Reshaping a minibinder against a bacterial thioesterase

The starting design is a 63-residue minibinder that lays two helices against a bacterial thioesterase. Every structure and binding effect here is a computed estimate that experiments would have to confirm.

Target sequence: MTNNFKNLNDDNNLANGFTNFEGDNLDNYLGHEMIEIKQNYVKSKITVKDHHKQPMGLVHGGLFSTLAETICSYGANFSDKGTFVGVNNNTDFLLSVQEGEILCIAEPVKIGRSYQLWECKMYHDQKLCAISKVRLSKIK

Starting binder: MGLTKEERENLTVAKNMQHFFRYPLRAHRENKGKFRMSPSGVRFAEAQLARVERLIRRLRRKQ

The two are predicted to dock like this:
Amino acid sequence: MTNNFKNLNDDNNLANGFTNFEGDNLDNYLGHEMIEIKQNYVKSKITVKDHHKQPMGLVHGGLFSTLAETICSYGANFSDKGTFVGVNNNTDFLLSVQEGEILCIAEPVKIGRSYQLWECKMYHDQKLCAISKVRLSKIK
Amino acid sequence: MGLTKEERENLTVAKNMQHFFRYPLRAHRENKGKFRMSPSGVRFAEAQLARVERLIRRLRRKQ
Repeated sequence: MTNNFKNLNDDNNLANGFTNFEGDNLDNYLGHEMIEIKQNYVKSKITVKDHHKQPMGLVHGGLFSTLAETICSYGANFSDKGTFVGVNNNTDFLLSVQEGEILCIAEPVKIGRSYQLWECKMYHDQKLCAISKVRLSKIK
Repeated sequence: MGLTKEERENLTVAKNMQHFFRYPLRAHRENKGKFRMSPSGVRFAEAQLARVERLIRRLRRKQ
């Protein structure tokens, strides 16, 4: 498996400092790590732990929706001067995941004046395991 | 001298990040609508803001 991370200590890496969400927030408790932030592109990852799983031992479907919500929201807000909040999240679960890493890549489908639509593709072992569309609405 | 295409894109993203972190910090300081950030949330936002502002200043000097 090829690892595409940038050096997390590079001051020019816009994702630097996001890999350690500090404090009482959902992304920190999940262990969600930002890997890359660029114009119209956000990459993150998570290492599966037991508290990510539903009782039968598979990653909970809601985890995929949660990961997508975070990185699409950052993508939208970092791609436009306005302030955008998520108003819909639709996630399709394509393959079950039990262990290892999930790699998340968010890219825009539509950047409008009053809303944005972003797509998050999530991979496990280089296979697409979930895909989300997140709509964000401008509030400011 | 001037900025490369990548540097111009990074400057745009950094300015949007600056807005993203400034907005809740201002709302928190002004107690607008009783909006409050946790102490760790303030520290996180302030750290991100400091980093992106350094990058913005560096890129502006190169323009």

On the binder's first helix, Val13, Met17, Phe20 and Phe21 cover a largely hydrophobic target surface that includes Leu14, Phe18, Tyr74 and Phe78. The second helix rests Phe44 on target Phe18 and Leu55 on target Leu14, while its Gln48 and Arg51 hydrogen-bond to the target's backbone. This design is the first running best, and each variant is made from the running best and compared with it.

What do Asn16Lys, Phe20Gly, Tyr23Trp and Leu55Ala do together? Computed binding goes down sharply, and the model cannot place the binder reliably. Binder Asn16 had hydrogen-bonded to the backbone of target Phe78, Phe20 had covered target Tyr74, Asn77 and Phe78, and Leu55 had met target Leu14. Glycine and alanine plausibly leave those surfaces bare, and glycine also tends to loosen helices.

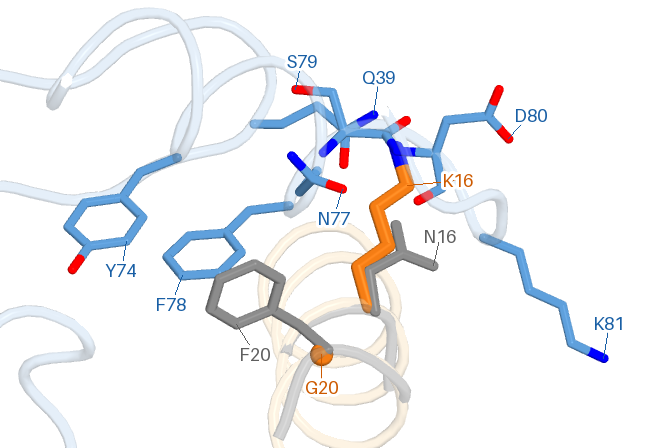
Asn16Lys and Phe20Gly overlaid on the earlier pose near target Tyr74, Asn77 and Phe78, with old side chains gray, new ones orange and target residues blue. Dashes in these pictures mark polar contacts in a single prediction; the text goes by what most predictions agree on, which may be fewer bonds.

How about His19Arg, Phe21Leu and Ser40Gln? The calculation strongly disfavors them and settles on no clear arrangement. Binder His19 had hydrogen-bonded to target Thr83 and the Lys81 backbone, Phe21 had touched target Phe18 and Phe78, and Ser40 had sat against target Gly23. Leucine may be too small to span both aromatic rings, though any of the edits could be responsible.

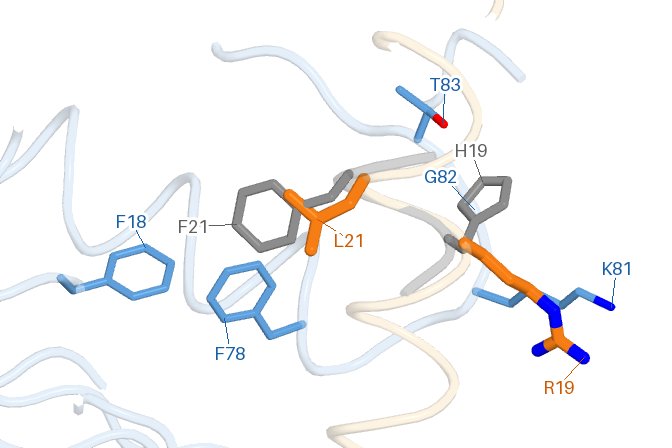
His19Arg and Phe21Leu overlaid on the earlier pose, near target Phe18, Phe78, Lys81 and Thr83.

Where do Asn10Leu, Thr12Asn, Ser40Tyr and Arg58His lead? They are predicted to destabilize the complex greatly, leaving its geometry uncertain. Binder positions 10 and 12 had only grazed the target. Likelier causes are a bulky tyrosine crowding target Gly23, or a histidine too short to keep Arg58's hydrogen bond to target Asn12.

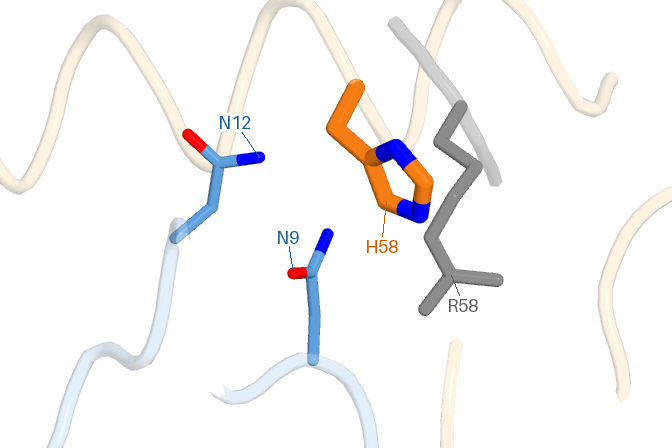
Arg58His beside target Asn9 and Asn12.

What happens with Phe20Tyr and Lys32Asp? Computed binding goes up, and this variant becomes the running best. Tyrosine keeps the aromatic ring and the same target partners, Tyr74, Asn77 and Phe78, while binder position 32 lies in a loop with no lasting contact before or after. The added hydroxyl might suit a partly polar edge, but the contacts do not explain the gain.

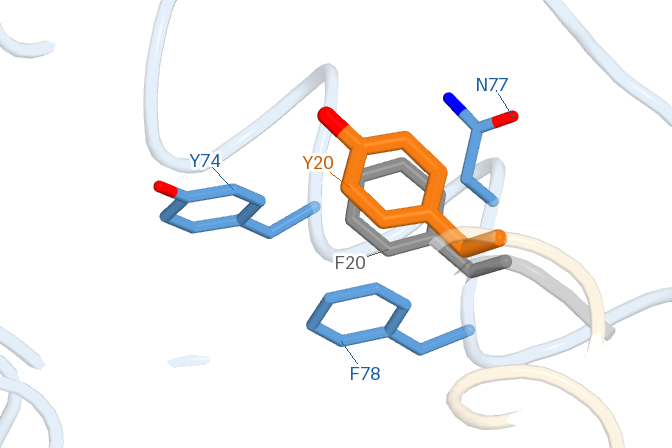
Phe20Tyr against target Tyr74, Asn77 and Phe78.

What comes of Tyr23Glu, Gly41Asn, Gln48Pro and Arg51Phe? The calculation favors the set, and all four carry forward. Binder Asn41 hydrogen-bonds to target Asn25 and the Asp24 backbone, where glycine had no steady hold. Phe51 gives up arginine's bond to the target Asn16 backbone but spreads its packing to target Asn13 and Leu14. Pro48, unusual within a helix, meets target Gly17 as well as Phe18, while Glu23 only brushes target Lys140, where tyrosine had packed. The broader grip of the second helix may account for the gain.

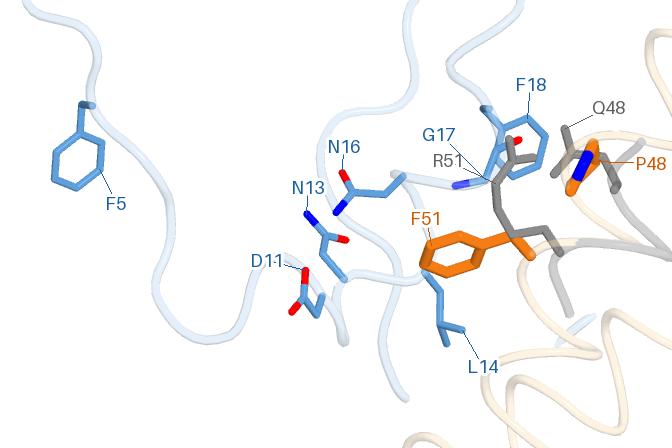
Arg51Phe and Gln48Pro along target Asn13, Leu14, Asn16, Gly17 and Phe18.

How do Ala14Tyr and Tyr20Arg fare? Computed binding falls steeply, and no dependable bound structure emerges. Arginine puts a flexible, charged chain where a ring had lain against target Tyr74 and Phe78, probably a poor exchange. Tyrosine may also be too large where binder Ala14 had just reached target Leu14.

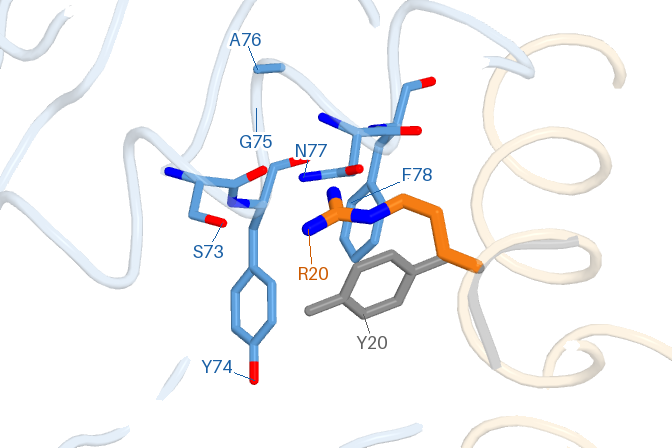
Tyr20Arg overlaid on the earlier pose, near target Tyr74, Asn77 and Phe78.

And Val13Arg with Glu23Lys and Arg43His? The trio is heavily disfavored by the calculation, with the binder's position unresolved. Compact Val13 had nestled against target Leu14 and Gln39, where arginine may not fit. The charges also look less suitable: binder Lys23 would be near target Lys140, and histidine replaces an arginine that formed a salt bridge with target Glu22.

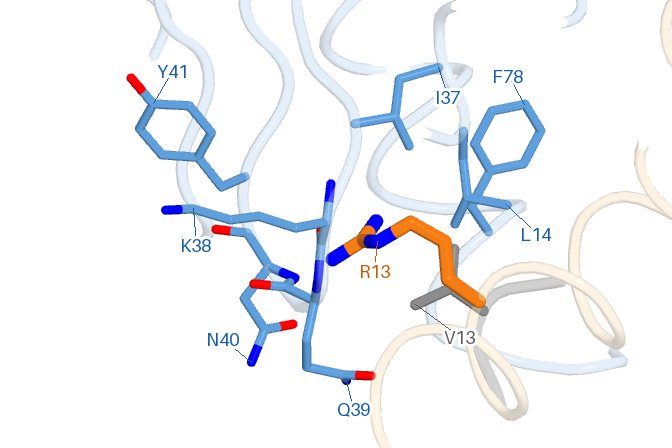
Val13Arg overlaid on the earlier pose, near target Leu14, Lys38 and Gln39.

What is the effect of Val13Ala and Phe21Met? The pair is predicted to destabilize the complex severely, and the model cannot say where the binder sits. Both side chains stay hydrophobic, but alanine offers less surface to target Leu14 and Gln39, and methionine offers no flat ring to target Phe18 and Phe78. Shape appears to matter as well as hydrophobicity.

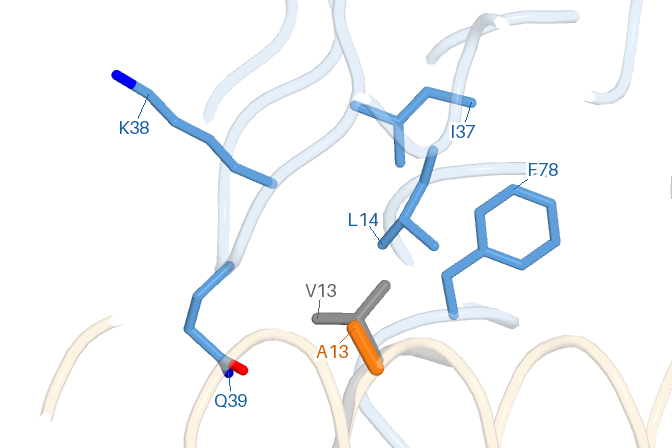
Val13Ala overlaid on the earlier pose, near target Leu14, Gln39 and Phe78.

What about Tyr20Trp, Phe21Leu, Glu23Asp and Phe51Met? Computed binding drops a long way. Binder Trp20 keeps tyrosine's partners, and Asp23 even forms a salt bridge with target Lys140. However, Leu21 loses hold of target Phe18 and Phe78, Met51 no longer reaches target Asn13, and binder Asn41 loses its bond to target Asn25. The missing ring at 21 is a reasonable suspect.

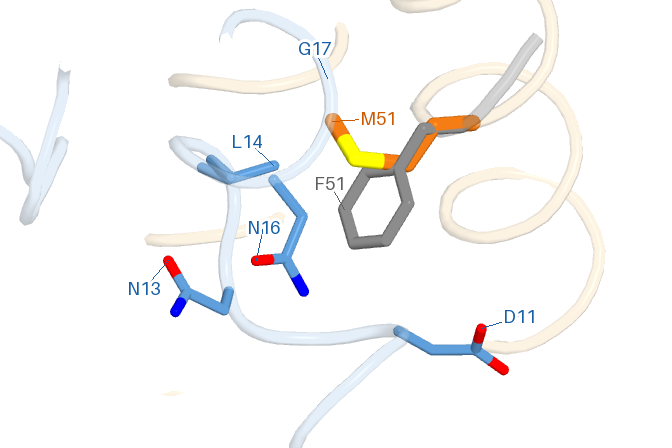
Phe51Met beside target Asn13, Leu14, Asn16 and Gly17.

Do Met1Ser and Val52Ala change anything? They are predicted to stabilize the complex, and both join the running best. Binder position 1 stays clear of the target, and position 52 only skims target Leu14 either way. Elsewhere, binder Ala14 now packs against that leucine and Asn41 against target Gly23, so a smaller side chain at 52 may let the helices settle differently.

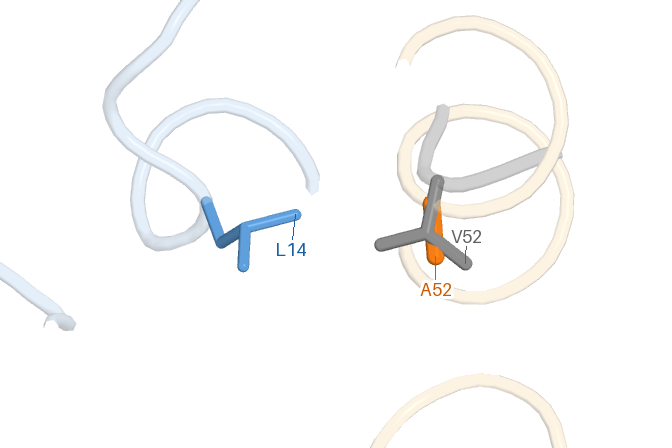
Val52Ala near target Leu14.

What follows from His19Asp, Ala27Met and Leu55Val? Computed binding rises, and all three are kept. Binder His19 had by now only a faint touch on target Thr83, and neither Asp19 nor Met27 engages the target. Val55 keeps target Leu14 but lets go of Asn12. Binder Asn10, Val13 and Phe44 pick up target Asn12, Lys38 and Asn28 respectively, while Phe44 leaves target Glu22 and Phe51 leaves target Asn13. These trades point to no single cause.

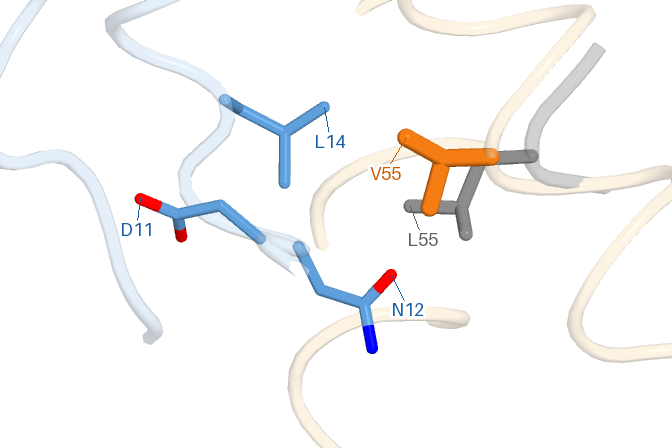
Leu55Val near target Asp11, Asn12 and Leu14.

How does the complex respond to Asn16Tyr and Phe51Trp? The calculation disfavors them by a wide margin and yields no trustworthy placement. Tyrosine probably cannot reproduce binder Asn16's short hydrogen bond to the target Phe78 backbone. Tryptophan may overfill the spot where Phe51 lay along target Leu14, Asn16 and Gly17.

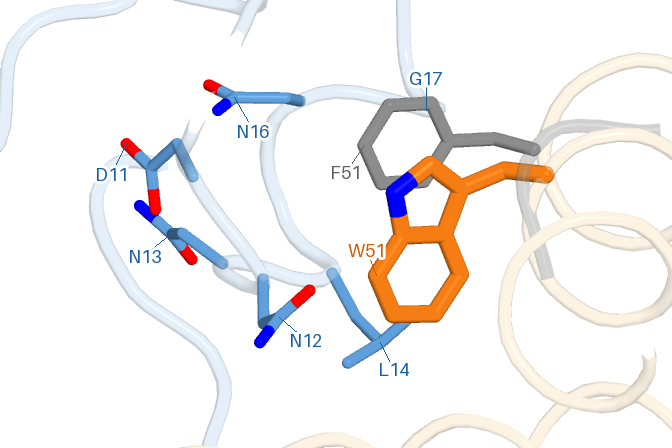
Phe51Trp overlaid on the earlier pose, near target Leu14, Asn16 and Gly17.

What do Asn10Met and Arg43Phe bring? Computed binding goes far down, and the binding mode becomes unclear. Binder Asn10 had rested on target Asn12, and Arg43 had lightly touched target Asn20. Both edits set hydrophobic groups beside polar loop residues, a possible mismatch, though such modest contacts hardly explain so large a loss.

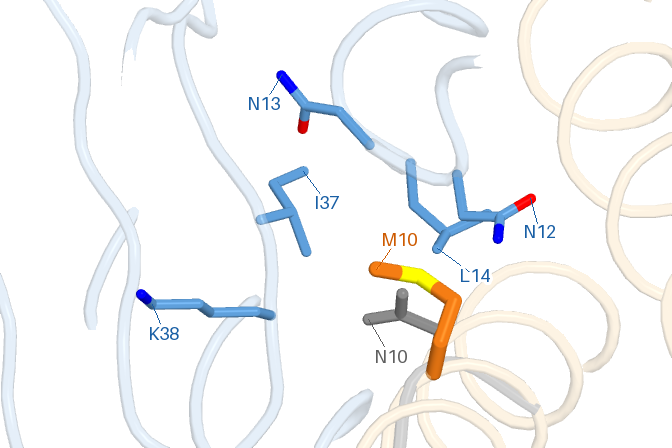
Asn10Met overlaid on the earlier pose, near target Asn12, Asn13 and Leu14.

How do Asn41Lys and Phe51His turn out? They are predicted to destabilize the complex substantially. Binder His51 keeps phenylalanine's packing partners and adds hydrogen bonds to the backbone of target Asp11 and Asn13. Lys41, however, loses asparagine's bonds to target Asp24 and Asn25, despite a charge that might seem to suit aspartate. The short amide probably fits that loop better, though histidine could also carry a cost.

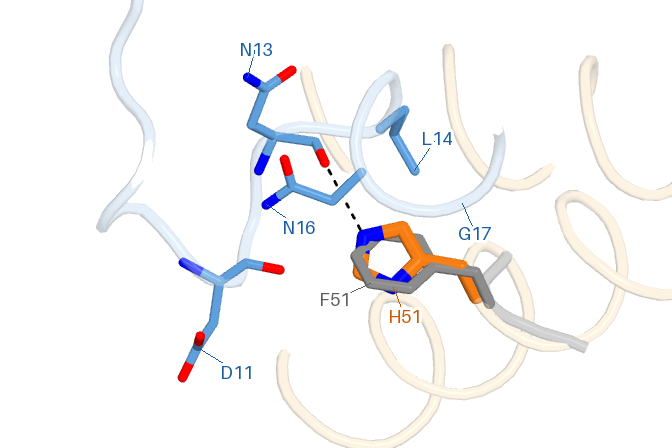
Phe51His beside target Asp11, Asn13, Leu14 and Asn16.

What results from Glu6Met, Phe44Thr and Leu59Thr? Computed binding goes down. Binder Thr44 hydrogen-bonds to target Asn25 but abandons phenylalanine's packing on target Phe18 and Asn28, and nearby Asn41 loses its hydrogen bonds. Thr59 slips off target Asn12, while position 6 remains out of contact. The new polar bond seemingly cannot repay these losses.

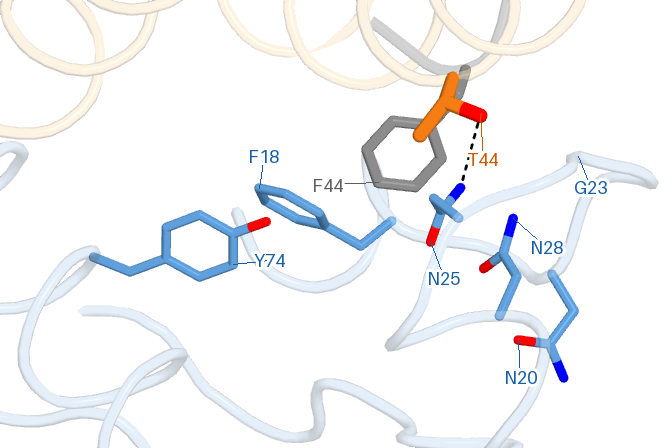
Phe44Thr among target Phe18, Asn25 and Asn28.

Do Lys34Gly and Arg36Lys matter? Computed binding stays about level, and the running best stands. Both positions lie in a binder loop, with no lasting target contact before or after. A salt bridge between binder Glu23 and target Lys140 disappears, which suggests that it contributes little.

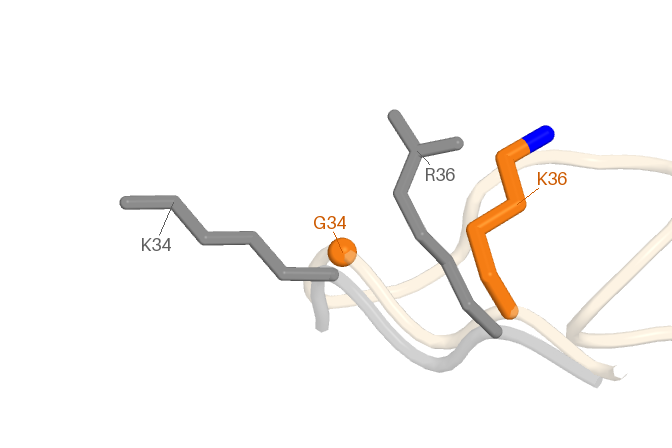
Lys34Gly and Arg36Lys, with no target residue close enough to draw.

What happens with Ala14Arg, Tyr20Thr and Phe44Leu? The calculation strongly disfavors them, and the binder has no well-defined seat. Two rings go at once: binder Tyr20 from target Tyr74 and Phe78, and Phe44 from target Phe18. Arginine also brings bulk and charge where Ala14 had packed on target Leu14. Each could contribute.

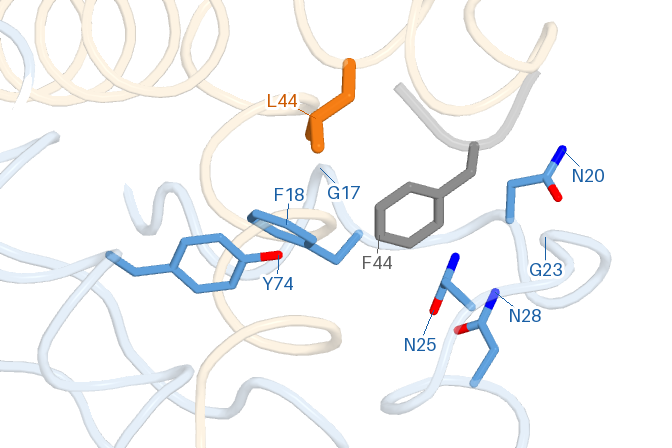
Phe44Leu overlaid on the earlier pose, near target Phe18, Asn25 and Asn28.

The overall best carries Met1Ser, His19Asp, Phe20Tyr, Tyr23Glu, Ala27Met, Lys32Asp, Gly41Asn, Gln48Pro, Arg51Phe, Val52Ala and Leu55Val. Its computed binding is far above that of the start, and its interface is modelled with confidence.

Final binder: SGLTKEERENLTVAKNMQDYFREPLRMHRENDGKFRMSPSNVRFAEAPLAFAERVIRRLRRKQ

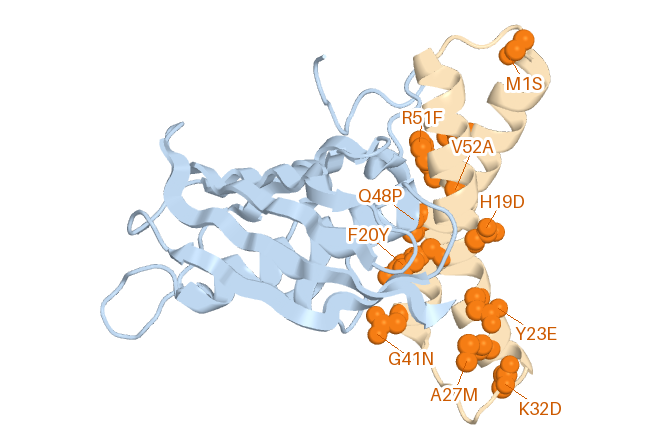
The final complex, with the target pale blue, the binder pale orange and side chains that differ from the start as orange spheres.

Because edits always came in groups, preferences at single positions are inferences. The predictions favor a hydrophobic center over target Leu14, Phe18, Tyr74 and Phe78, built from binder Tyr20, Phe21 and Phe44 with Met17 alongside. Around target Leu14 they favor compact side chains at binder positions 13, 14 and 55, and phenylalanine at 51, with Pro48 accommodated against target Gly17 and Phe18.

At the edges, the predictions favor short polar side chains: binder Asn16 for the target Phe78 backbone, and Ser40 and Asn41 for the target loop from Gly23 to Asn25. Binder Arg58 supplies a longer reach to target Asn12. The changes to avoid, on these calculations, are removing the rings at 20, 21 or 44, putting bulky or long charged residues at 13, 14, 16, 40 or 41, and giving up established contacts for a new hydrogen bond or salt bridge.